Changing a minibinder against a DUF4242 domain-containing protein

The target is a bacterial DUF4242 domain-containing protein.

Target sequence: MARIYQTRDMGMADIRAALVDHPGEADLCVRRVGSWGLADGDARWYICTNRQDAQVCVWFGSRGMAEVKICFVSDYTQAGWKTAHRLRGRFSR

Starting binder: MSREELHAVIRDALAEKRAEGFSDRAILTLLLLAKDQGEFGMSPAMPDAELERAFQEEVERLRQ

Predicted starting complex, target first:
């Protein structure tokens, strides 16, 4: 289940990510979900209002500082990992 | 927080993110995530129609 909190402090982040505009540039395409029960696997994220509710804290910044490239998609069928990546399973712990 | 304050805060944040090299599409995504987290005084537990309208105005400006 991917319960995520966005931080603006890179030092507080569990994972550093870059946002890319197109799915073809991404390592992981993500669908934001509106309820906790729909947050499943690495690619369906529930955005928490409290850091204490989140399993993973993510910082979005430059590609040079990022461990993963993420594109947000509206279509559940497009959500998923696009590459073999060392961070598979890290968002959904 | 007033509507005028929200407009100013959002516009300052947009300028900062553009200076950091984020695309307008990425900035829109970041604004929506921040709203989901209850930032800008926009907690889902305490909805405010004036603030919601101001937020949507800035979103629409960014899409143009």

Nothing here has been measured at the bench: all structures and effects on binding are a model's predictions.

1. What does Q37L, in the binder's second helix, do to the starting design? The mutant is far less likely to bind, by the model. Binder Gln37 rests against the target's Tyr5, Gln6 and Ile47 and hydrogen-bonds to the backbone of Gln6. With leucine, the model cannot place the binder reliably. Leucine has similar bulk but no polar group, so it may cover that backbone without offering it a partner. The starting design remains the parent.

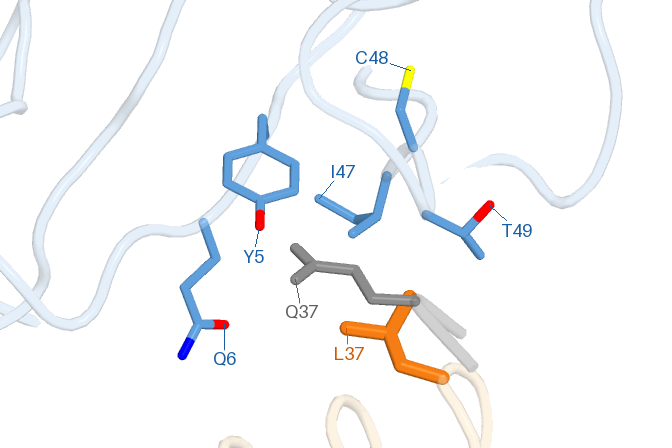
Q37L beside target Tyr5, Gln6 and Ile47, with the old side chain gray, the new one orange and target residues blue. Each close-up shows one of several predicted models, with close polar atoms joined by dashes; a bond that most other predictions lack is treated as absent in the text.

2. How does Q37S fare at the same position? The modelled interface improves greatly. Serine gives up glutamine's hydrogen bond and only grazes the target's Ile47, Cys48 and Thr49. Elsewhere, target Arg32 gains packing from binder Leu32 and a salt bridge from binder Asp48, although the binder's like-charged Lys35 also comes close. A small polar residue may let the binder settle toward Arg32. This mutant becomes the parent.

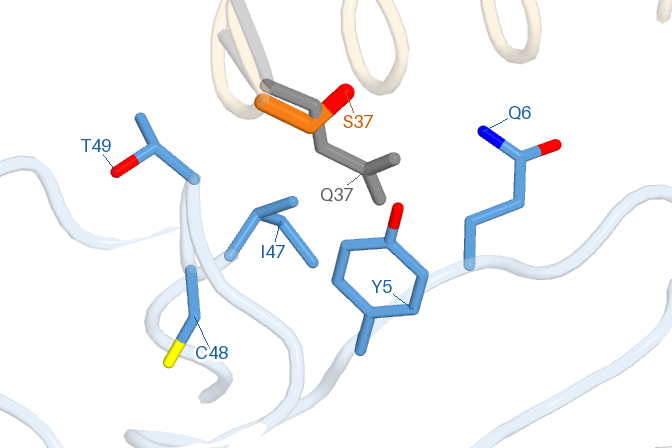
Q37S with target Tyr5, Gln6, Ile47, Cys48 and Thr49.

3. What follows when F40D puts an acid in the binder loop after the second helix? The modelled interface deteriorates sharply. Phe40 lies against target Arg8, whereas Asp40 forms a salt bridge with it, and binder Leu32 loses its contact with target Arg32. An aromatic ring offers arginine a broad surface, which may be worth more here than a charge pair competing with water. Phe40 stays.

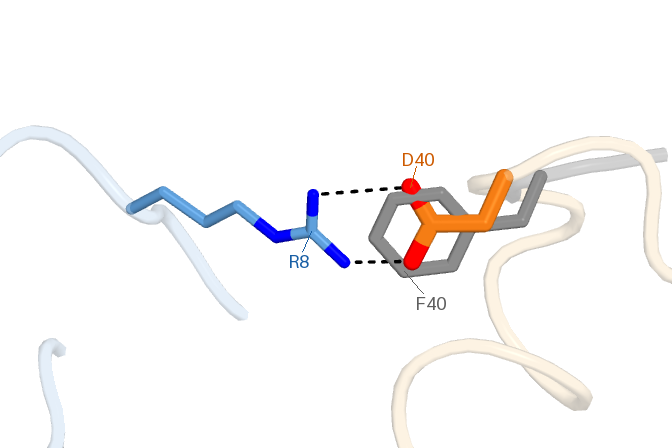
F40D next to target Arg8.

4. How does the binder's second helix respond to R25P? By the model, binding becomes much less likely. In the parent, Arg25 leans on target Asp21 and hydrogen-bonds to the backbones of target Asp21 and Phe72. The mutant has no dependable placement. Proline cannot donate those hydrogen bonds, and it also restricts the binder's own backbone, so either effect could be responsible. The change is dropped.

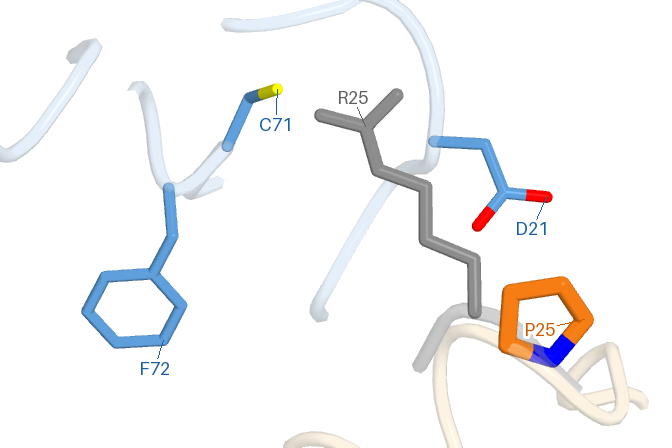
R25P with target Asp21, Cys71 and Phe72.

5. What is the effect of F22Y, which adds a hydroxyl in the binder loop before the second helix? The modelled interface deteriorates greatly. Phe22 touches target Gly61, while Tyr22 touches both Leu19 and Gly61 and hydrogen-bonds to their backbones. Binder Lys17 and Ser37 also gain hydrogen bonds to the target's backbone. However, binder Arg25, Ala26 and Leu32 lose their packing against target Asp21, Leu19 and Arg32, respectively. Accommodating the hydroxyl may shift the helix at a cost the new bonds do not repay. The parent keeps Phe22.

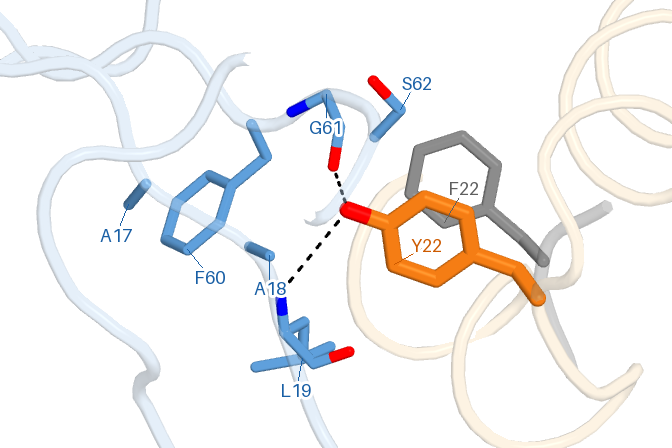
F22Y among target Leu19, Phe60, Gly61 and their neighbours.

6. What does D48W do in the binder's third helix? It leaves the mutant far less likely to bind, by the model. The salt bridge from Asp48 to target Arg32 gives way to packing by tryptophan, and binder Leu33 loses touch with that arginine. Binder Ser37 gains a hydrogen bond to the backbone of target Cys48, and binder Lys35 is no longer near Arg32, but these apparently cannot make up for the lost charge pair. Asp48 is retained.

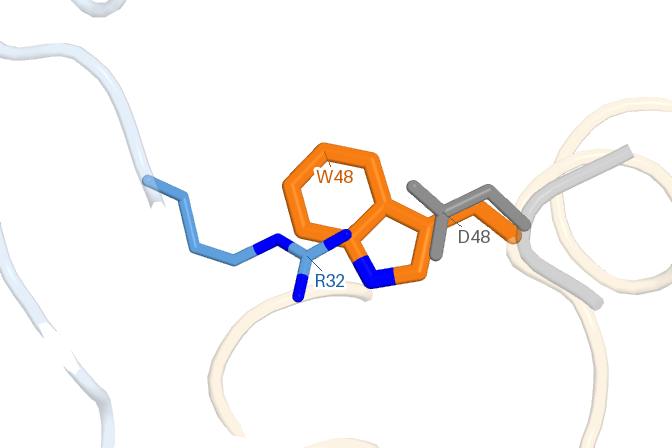
D48W next to target Arg32.

7. How does L32Q, in the binder's second helix, compare with the parent? The modelled interface deteriorates severely. Binder Leu32 lies against target Arg32, and with glutamine the model finds no convincing arrangement of the two chains. Arginine has a hydrocarbon stem as well as a charged tip, so a nonpolar neighbour may suit it better than an amide does. Leu32 stays.

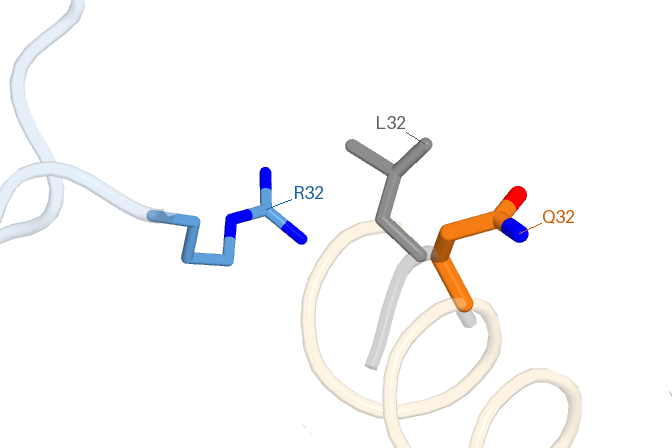
The binder's L32Q change beside target Arg32.

8. What happens when S37D gives binder position 37 a negative charge? The model rates this mutant much less likely to bind. Ser37 sits lightly against target Ile47, Cys48 and Thr49, while the aspartate mutant cannot be positioned with confidence. A carboxylate is costly to strip of water and cannot donate a hydrogen bond. Taken with leucine's result, this suggests a site suited to polar but uncharged side chains. The parent is unchanged.

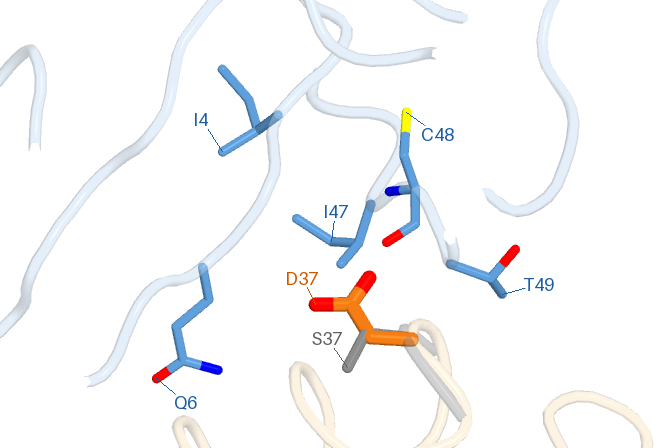
S37D laid onto the parent's pose, with target Gln6, Ile47, Cys48 and Thr49.

9. What comes of making D36M and E39L together? The modelled interface deteriorates greatly. In the binder's second helix, Asp36 forms a salt bridge with target Arg32 and touches target Ile47, while Glu39 in the following loop pairs with target Arg8. With both acids made hydrophobic, no reliable complex emerges. Losing the charge pairs is a plausible cause, though this mutant cannot show which change matters more. Neither is kept.

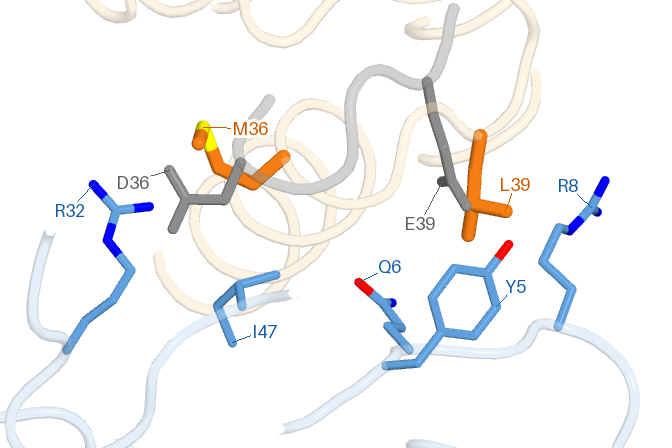
D36M and E39L with target Arg8, Arg32 and Ile47.

10. How does the binder fare with E39D plus D48T? It is far less likely to bind, by the model. Asp39 preserves the salt bridge that Glu39 makes with target Arg8, but Thr48 has no lasting contact to replace the bridge to target Arg32. Binder Leu32 and Lys35 also part from Arg32, while binder Lys17 gains a hydrogen bond to the backbone of target Phe60. As with D48W, losing the acid at position 48 may matter, but the shortening at position 39 cannot be ruled out. Both changes are dropped.

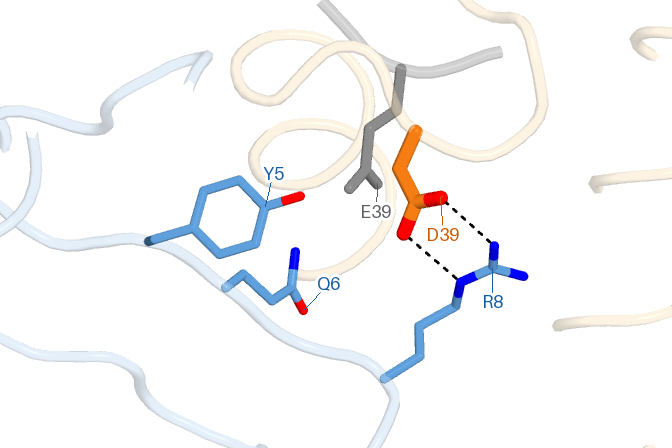
E39D with target Tyr5, Gln6 and Arg8.

11. What do F22L and R25Y do in combination? The modelled interface deteriorates markedly. Binder Leu22 fails to keep phenylalanine's contact with target Gly61. Binder Tyr25 still lies against target Asp21 and bonds to the backbone of target Phe72, but lacks arginine's hydrogen bond to the Asp21 backbone. Binder Leu32 also loses its packing on target Arg32. Either change could be loosening the fit, and neither is carried forward.

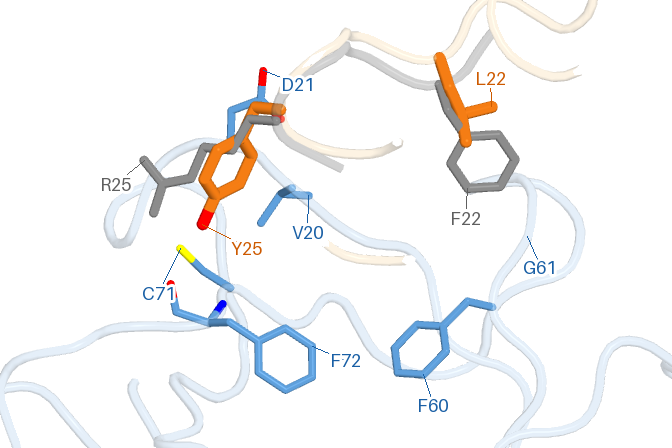
R25Y and F22L with target Asp21, Phe60, Gly61 and Phe72.

12. What results from D36E, which lengthens a binder acid by one carbon? Binding becomes far less likely, by the model. Asp36 reaches both Arg32 and Ile47 on the target, whereas the glutamate mutant has no trustworthy placement. Since the charge is the same, the reach and geometry of aspartate probably matter. Asp36 stays.

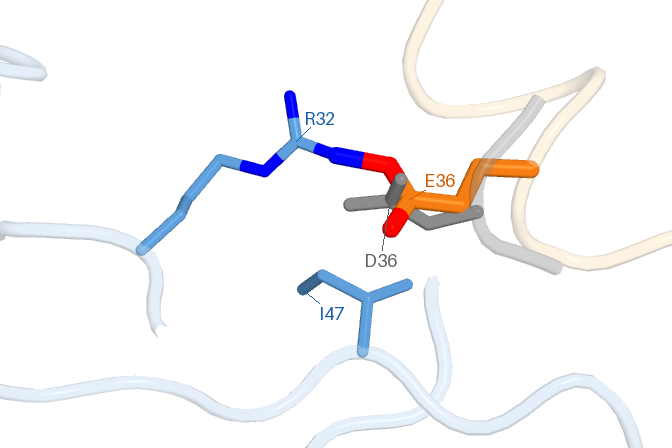
D36E with target Arg32 and Ile47.

13. And what of D36Y, with an aromatic ring at that position? The modelled interface deteriorates, though less steeply than with glutamate. Tyr36 trades the salt bridge for a hydrogen bond to target Arg32 and lies against both Arg32 and Ile47. Binder Leu32, Leu33 and Lys35 all lose their proximity to Arg32. Tyrosine seems to fill part of aspartate's role while displacing its neighbours from the arginine. The parent stands.

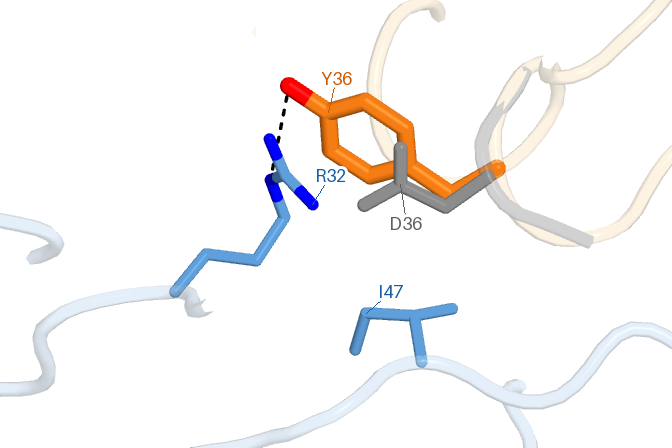
D36Y with target Arg32 and Ile47.

14. How does F22Y behave when joined by S23R in the same binder loop? The mutant is less likely to bind than the parent, by the model. Arg23 turns serine's hydrogen bond with target Asp21 into a salt bridge, but Tyr22 only brushes target Gly61. Binder Arg25, Ala26 and Leu30 lose their packing against target Asp21, Leu19 and Phe60, respectively. The setback is smaller than for F22Y alone, suggesting that Arg23 offsets some of tyrosine's cost, though its effect beside Phe22 is unknown. Neither change is kept.

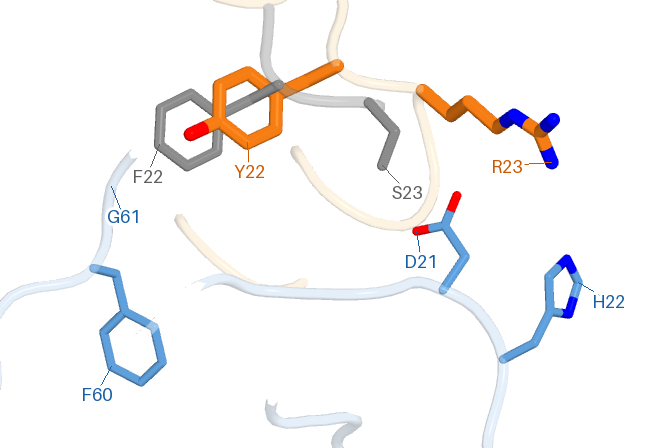
S23R and F22Y with target Asp21, His22, Phe60 and Gly61.

15. What does L33I, which moves a side-chain branch, do in the binder's second helix? The modelled interface improves. Leu33 contacts the target's Gln6, Arg32, Ile47, Phe60 and Phe72, and Ile33 keeps all of these except Arg32. Branching nearer the backbone may fit this largely hydrophobic patch better, but the contacts alone do not explain the gain. This mutant, carrying Q37S and L33I, becomes the parent.

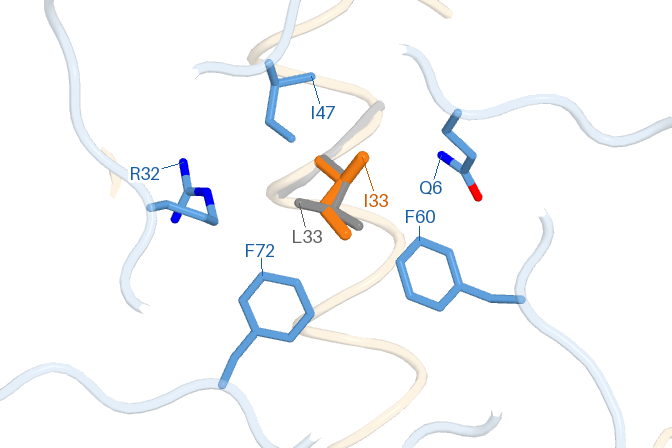
L33I among target Gln6, Arg32, Ile47, Phe60 and Phe72.

16. What happens when S37Q restores the binder's original glutamine, together with V59L in its third helix? The mutant is more likely to bind, by the model. In place of serine's light touch, Gln37 again rests on target Tyr5, Gln6 and Ile47 and hydrogen-bonds to the Gln6 backbone. Binder Lys17 comes near the like-charged target Arg8. Neither valine nor leucine at position 59 holds a target contact, so any effect there is presumably indirect. Because serine does much better than glutamine in the starting design, the preference may depend on Ile33 or Leu59, and neither new change can be credited alone. Both pass into the parent.

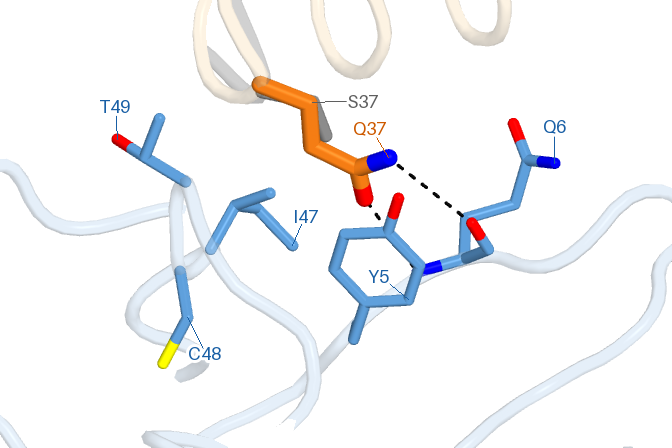
S37Q with target Tyr5, Gln6, Ile47, Cys48 and Thr49.

17. How does this parent respond to Q37F with D48E? The modelled interface deteriorates greatly. The parent has binder Gln37 bonded to the backbone of target Gln6 and binder Asp48 paired with target Arg32, while the mutant cannot be placed with any certainty. Phenylalanine may share leucine's lack of a polar group at position 37, and glutamate may misplace the charge at position 48, but the two effects cannot be separated. Both changes are dropped.

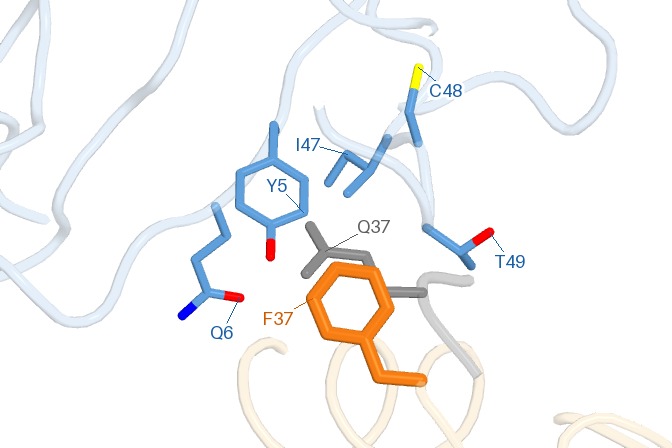
Q37F with target Tyr5, Gln6, Ile47, Cys48 and Thr49.

The best design overall is mutant 16, which differs from the start only by L33I and V59L. Its interface is predicted with confidence, and by the model it is far more likely to bind than the starting design.

Final binder: MSREELHAVIRDALAEKRAEGFSDRAILTLLLIAKDQGEFGMSPAMPDAELERAFQEELERLRQ

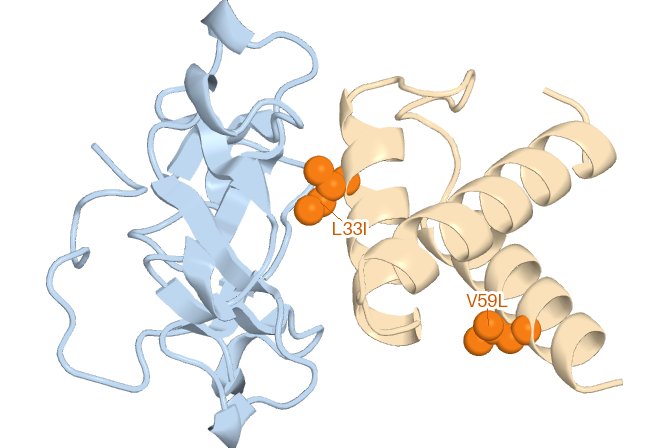
The whole final complex, with the target pale blue, the binder pale orange and the side chains changed by L33I and V59L as orange spheres.

Against this target, the predictions favor a helix that lays small and aliphatic side chains on the target's strands. Binder Ala26, Thr29, Leu30 and Ile33 cover target Leu19, Ile47, Phe60 and Phe72, with isoleucine preferred to leucine at position 33. At one end, binder Phe22 rests on target Phe60, while binder Ser23 and Arg25 supply hydrogen bonds around target Asp21. At the other, binder position 37 is best served by a neutral polar residue, serine or glutamine according to the rest of the sequence.

The predictions also favor acids and nonpolar surface around the target's arginines: binder Asp36 and Asp48 for Arg32, and binder Glu39 with aromatic Phe40 for Arg8. Binder Leu32 is preferred to glutamine, although it is not a steady contact in the final complex. In the binder, the model argues against tyrosine at 22, proline at 25, leucine or aspartate at 37, aspartate at 40, and replacing the aspartate at 36 or 48, even with glutamate in the case of 36. A new hydrogen bond or salt bridge is not expected to help here if it comes at the cost of the second helix's packing.